Variants of a minibinder against adenosylcobinamide kinase

The target was adenosylcobinamide kinase from Clostridia.

Target sequence: MSIFISGGCKNGKSTLAERIASASAGPRYYVATMIPHDGEDEARIRRHRLARRELGFTTIECGRSILDALQSADTAGAFLIDSVTALLANEMFTEGGAFVPNAADMVARDLLAFIAKAPDTVLVSDDIFQDAGLYDEWTERYRAGLGMIGCSLAKACDRVIEVVAGQAIIYKGDVPWNC

Starting binder sequence: MEPLKERELRNRSGDEITSVTIKVYLDKDNGPGSDYRVELIDDNTGKIYTYIWDGPDPGFVLLKAIIFVHLKFFSD

Predicted complex (target, then binder):
């Protein structure tokens, strides 16, 4: 079952996503899309990897080209992609400082192909620009791209959940746990 | 010296407010090419994180910094 979860930062999305993926009896994969930029990032990633190992997750670090995460994984397993927000940022902004205009289209297609190949996938997206009042051209391009990806996932996933103030709001399908 | 871009970001989690200030400067030591020095300041502790990032203009780099602040400091 594919599930798309969105919401603001630090609001319980990751905890909900982990609980859902942990209900699977098979192999569990955490697909970490954040690319570390310093030793503090690396240390945080190591701590989180150990904590998630206690929940039975194998961590796959995949900041770009998300379909590569499936090459060494059992696609019948449960996958948690955390996050779509980081993935788009990584694809849109190259390490050489270039902007990739079609990055959102590529990410959407790759994520749809991902869930077609691994149907038991939870995807997390952060709503990081809801409070930004700026009309900066770069910000609008990123927001439009993230919105388009979110719409594509909402159409394709079996369930769509928004977490608001720590509460899950079901837009599509039933709650994955008995509520 | 004056930054090319500056932005304060705040996140509230319960009673705690996390605040990070972004400052973007031109990196003169990198020669030709549009490299920028990015400072992320944890406003609670004063700790400064410094990166050299490429971009076509300082607004591009500011957007990258805004996204990164949310992922690094406001995630979890």

Every structure and binding effect described here was computed, and none was measured.

Round 1 paired the binder edits I52T and W53Y, and predicted binding was essentially unchanged. Both lay in the binder's fourth strand, where position 52 made no lasting target contact with either side chain. Y53 rested against target H37 as tryptophan had and added a hydrogen bond, without evident benefit. The starting design remained the template, the best design so far, on which edits were made.

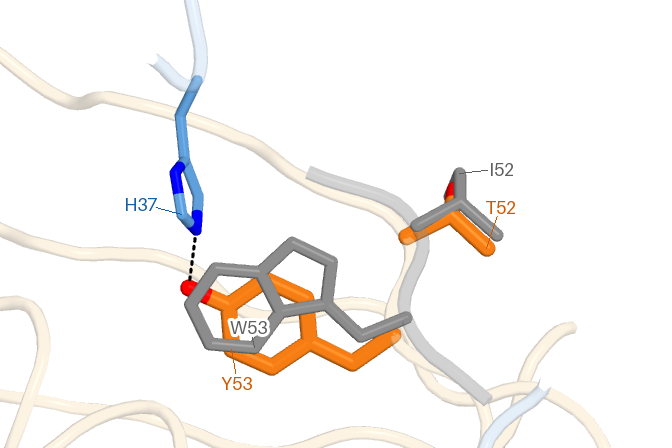
I52T and W53Y near target H37, with old side chains in gray, new ones in orange and target residues in blue. In every panel, a dashed line is a polar contact in that particular model; the text goes by what most predictions agree on, which may be fewer bonds.

In round 2, D76F reduced predicted binding. The aspartate ending the binder had only grazed target K10, R44 and H48, whereas phenylalanine lay against R44 and H48. An acid may have suited these basic surroundings better, even without close contact.

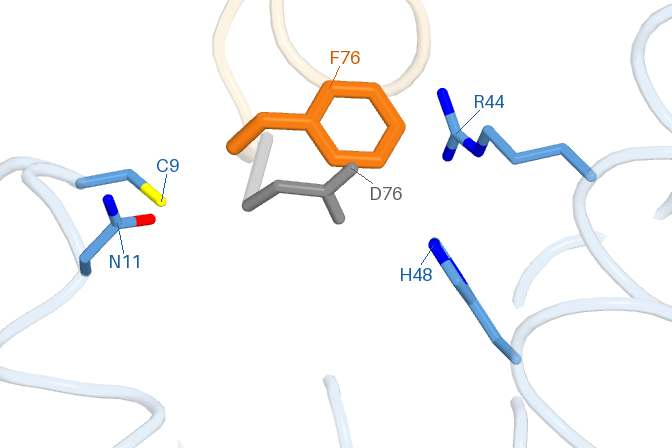
D76F with target C9, N11, R44 and H48.

P56G, in round 3, gave a poorer predicted binder. This loop proline had leaned on target W138, and the glycine variant could not be placed reliably on the target. Glycine probably both removed a packing surface and loosened the loop leading into the binder's helix.

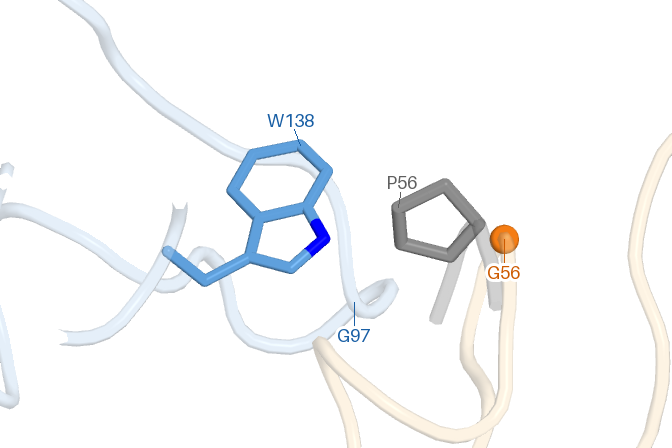
P56G with target G97 and W138.

Round 4 combined F60V and L63F in the helix, and the modelled interface deteriorated. Valine kept F60's contacts with target F93 and W138 but no longer reached G97, A98 or F99. At binder position 63, phenylalanine gained target M92 and Y142 while losing F129. Either edit could have been responsible.

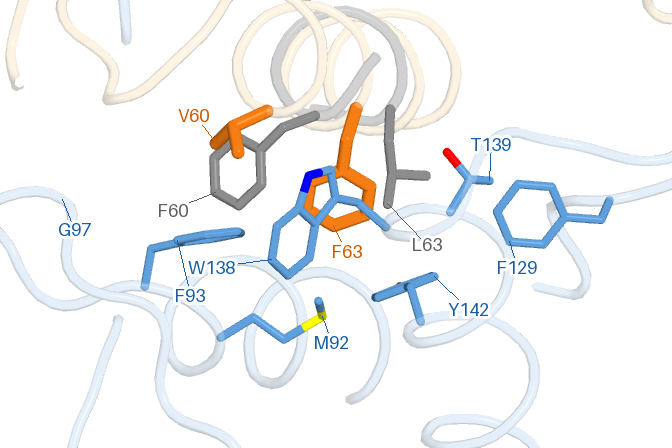
F60V and L63F with target residues including F93, G97, F129 and W138.

Together, W53Y and H70K were predicted to weaken binding in round 5. This time Y53 only brushed target H37. On the helix, H70 had touched target C9 and I128; lysine left C9 but stayed against I128 and hydrogen-bonded to its backbone. The neutral result of round 1 pointed tentatively to H70K as the cause.

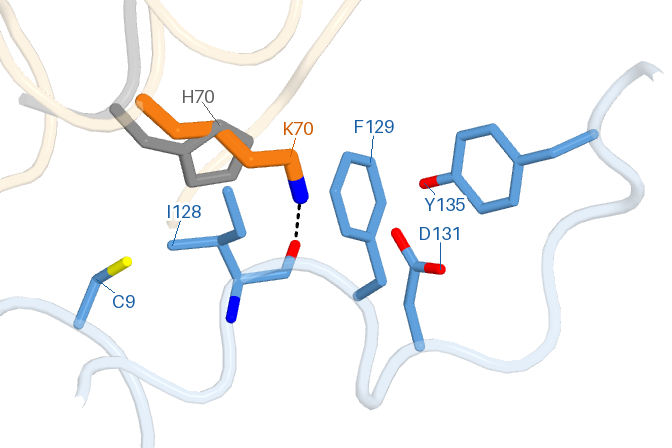
H70K with target residues including C9, I128 and F129.

Round 6 reversed a charge on the helix with K72D, which was computed to be unfavorable. Lysine had formed salt bridges with target D38, E40 and D41. Aspartate paired with target R44 instead, but sat close to the like-charged D41, and binder K47 and Y49 lost their polar bonds to target E40. This acidic patch appeared to need a positive partner.

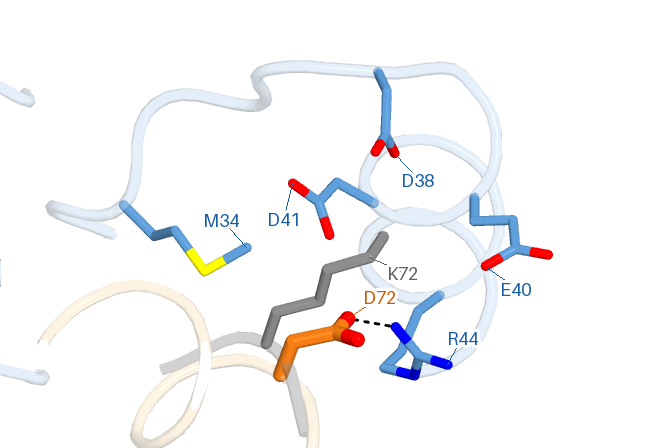
K72D with target M34, D38, E40, D41 and R44.

Round 7 tried H70K alone, and predicted binding was reduced. Lysine again traded contact with target C9 for a hydrogen bond to the I128 backbone. The edit was thus costly without W53Y, perhaps because a compact ring fitted between those residues better than a flexible chain.

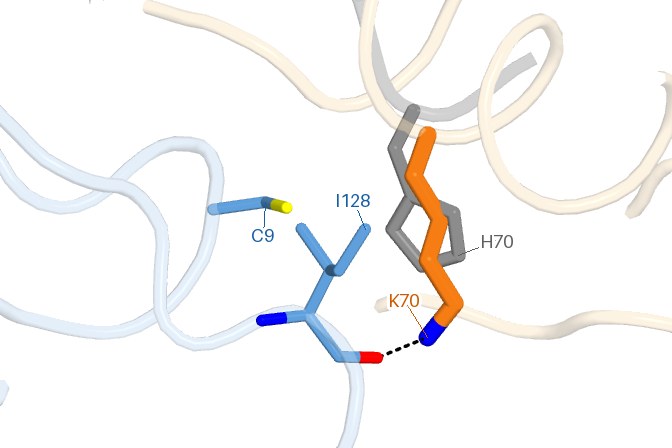
H70K with target C9 and I128.

With Y49Q and L63Y, round 8 produced a far poorer predicted binder. Y49 in the fourth strand had hydrogen-bonded to target E40, and L63 had nestled among target F93, F129, W138 and T139. No dependable bound arrangement emerged. A bulky, polar-tipped tyrosine may have fitted that largely aromatic patch badly, but the edits' effects could not be separated.

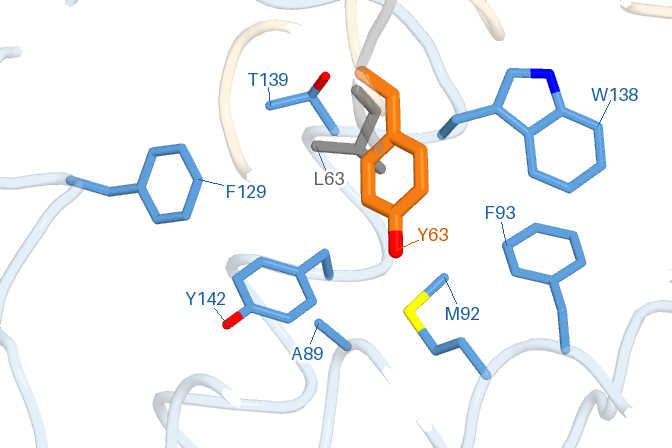
L63Y with target residues including F93, F129, W138 and T139.

In round 9, Y49H was predicted to weaken binding. Tyrosine had both lain against target E40 and hydrogen-bonded to it, while histidine hardly reached it. The shorter side chain presumably could not span the gap to the carboxylate.

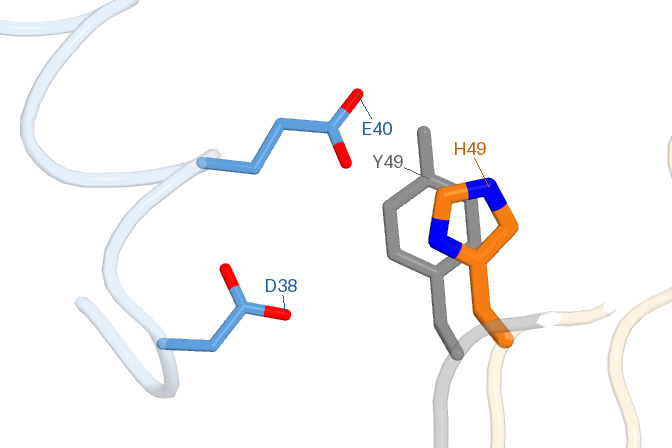
Y49H with target D38 and E40.

K72H followed in round 10, and the modelled interface deteriorated. Histidine touched target M34 and hydrogen-bonded to D41, but lysine's salt bridges were gone, and binder Y49 came away from target E40. Since histidine is mostly uncharged at neutral pH, this result, like that of K72D, suggested that positive charge mattered here.

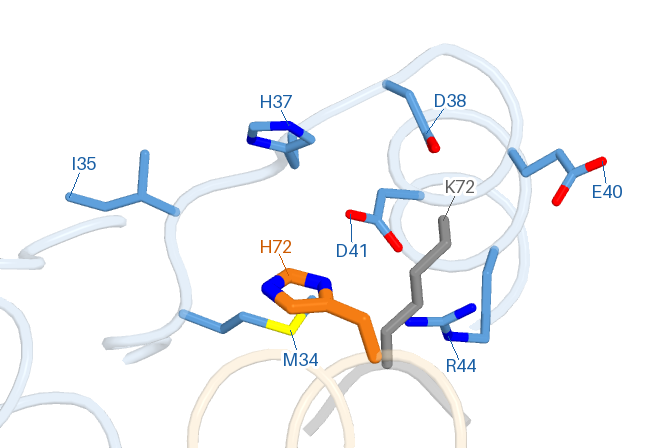
K72H with target residues including M34, D38, E40 and D41.

Round 11 made the helix edit F73V, which reduced predicted binding. The backbone of F73 had hydrogen-bonded to target K10, which valine scarcely met, and binder K47 and Y49 lost their polar bonds to target E40. The phenyl ring may have helped indirectly, by holding the helix in position.

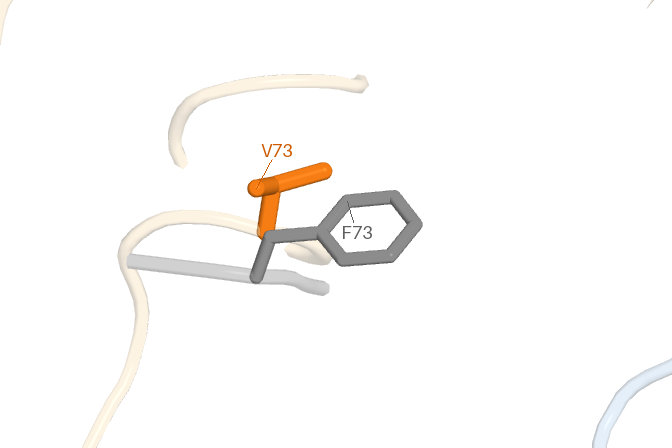
F73V, with no target residue near enough to be drawn.

I67M, in round 12, was computed to be unfavorable. From the middle of the helix, isoleucine had contacted target A89, F93, I128, F129 and Y142. The methionine variant's placement was uncertain, so its contacts could not be read, but this hydrophobic pocket may prefer a compact, branched side chain.

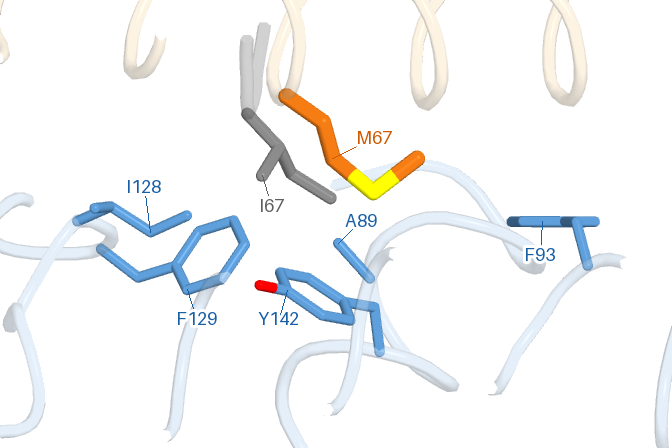
I67M with target A89, F93, I128, F129 and Y142.

Round 13 made the helix edit F68Y, and predicted binding was greatly improved. Phenylalanine had touched only target H37. Tyrosine kept that contact, settled against M34 and D41, and hydrogen-bonded to D41. The added hydroxyl likely gave the acidic patch a new donor without sacrificing ring packing. This variant became the template.

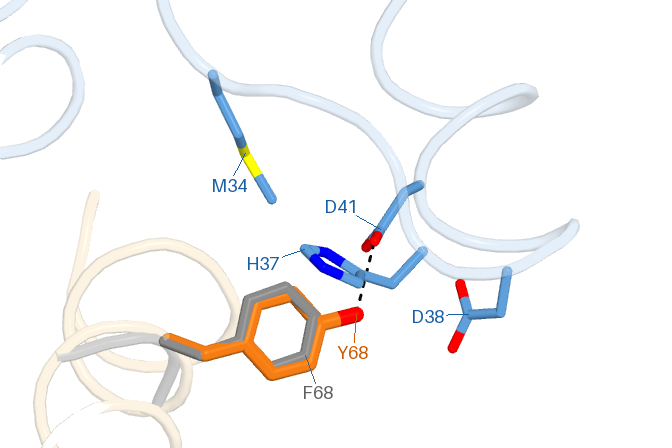
F68Y with target M34, H37, D38 and D41.

On that template, F73Y gave a poorer predicted binder in round 14. The backbone hydrogen bond to target K10 survived. Elsewhere, binder H70 gained a hydrogen bond to the backbone of target I128, and binder I67 lost touch with target F129. These small shifts did not clearly explain the result.

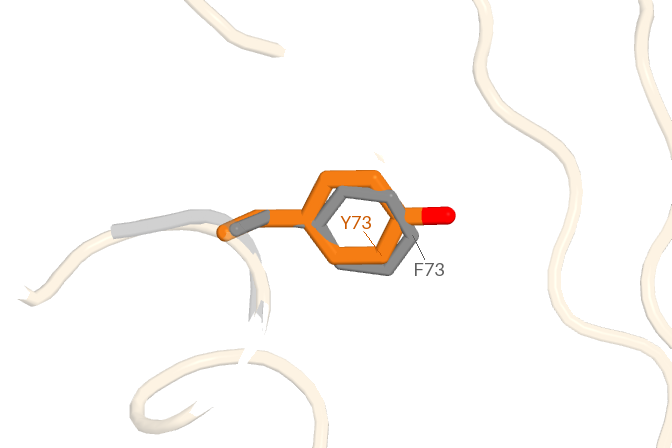
F73Y, with no target residue within drawing distance.

In round 15, I67W made the modelled interface deteriorate sharply. Tryptophan touched target A86 and A89 but gave up F93, I128, F129 and Y142, and binder W53, F60 and L63 also lost contacts. The indole was probably too large for the pocket, which agreed with the need for a particular shape suggested by I67M.

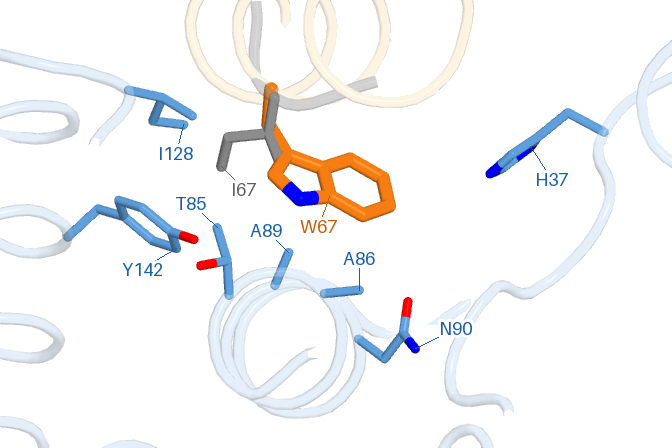
I67W with target residues including A86, A89, I128 and Y142.

L63I was predicted to strengthen binding in round 16. Isoleucine retained target F93, F129, W138 and T139, though not Y142, which leucine touched in this template. Binder K64 and H70 gained hydrogen bonds to the backbones of target T94 and I128, respectively, while binder I67 lost target F129. Branching nearer the backbone may have let the helix seat differently. L63I joined F68Y in the template.

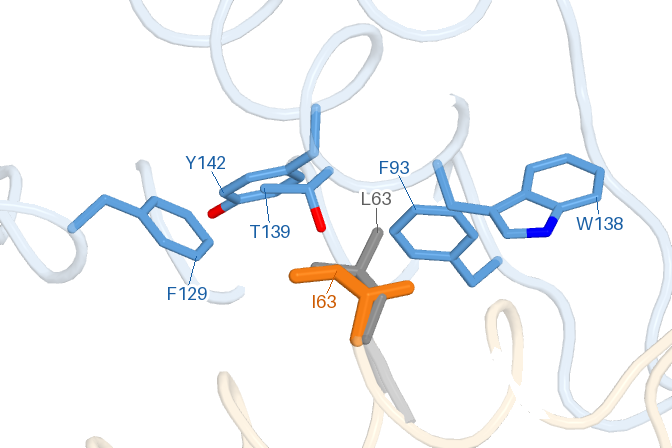
L63I with target F93, F129, W138, T139 and Y142.

Round 17 combined G33I and D54K, and predicted binding improved. In a binder loop, G33 had made no persistent contact, whereas isoleucine reached target G97. In the fourth strand, lysine lay against target G96 just as aspartate had. The extra packing or a positive charge near target E95 might have helped, but neither edit was tested alone. Both were kept.

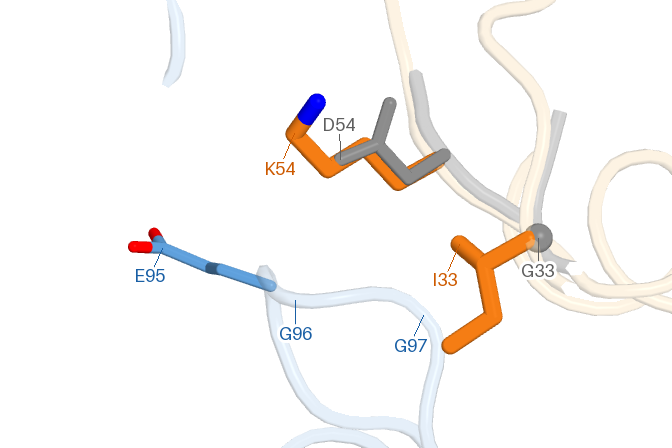
G33I and D54K with target E95, G96 and G97.

The best design overall carried G33I, D54K, L63I and F68Y. It was a far better predicted binder than the start, with a confidently modelled interface.

Final binder sequence: MEPLKERELRNRSGDEITSVTIKVYLDKDNGPISDYRVELIDDNTGKIYTYIWKGPDPGFVLIKAIIYVHLKFFSD

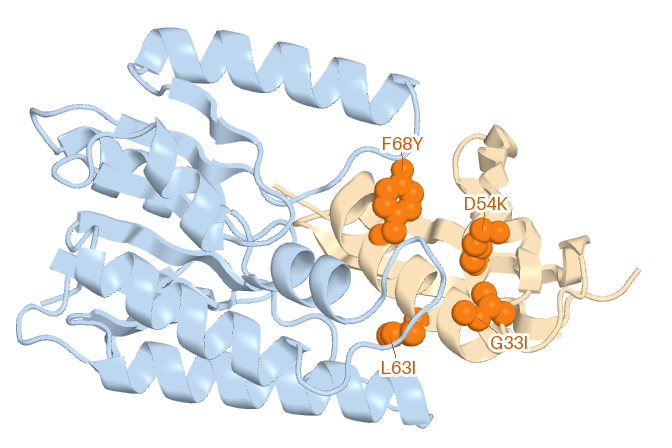
The whole final complex, with the target in pale blue, the binder in pale orange and side chains that differ from the start as orange spheres.

The predictions favored a binder helix that met the target's hydrophobic surface, around F93, I128, F129 and W138, with closely fitting side chains. Isoleucine did best among the residues tried at binder positions 63 and 67, alongside F60 and the loop proline P56. Against the target's acidic D38, E40 and D41, they favored positive charge and hydrogen-bond donors with enough reach: lysine at binder position 72 and tyrosine at 49 and 68. They also favored keeping binder H70, F73 and D76, and adding I33 and K54 as a pair.

By the same predictions, the things to avoid in the binder were methionine or tryptophan at 67, an acidic or mostly neutral residue at 72, a shorter side chain at 49 and glycine at 56. Aromatic rings at 63 were also suspect, although they were only tried alongside other edits.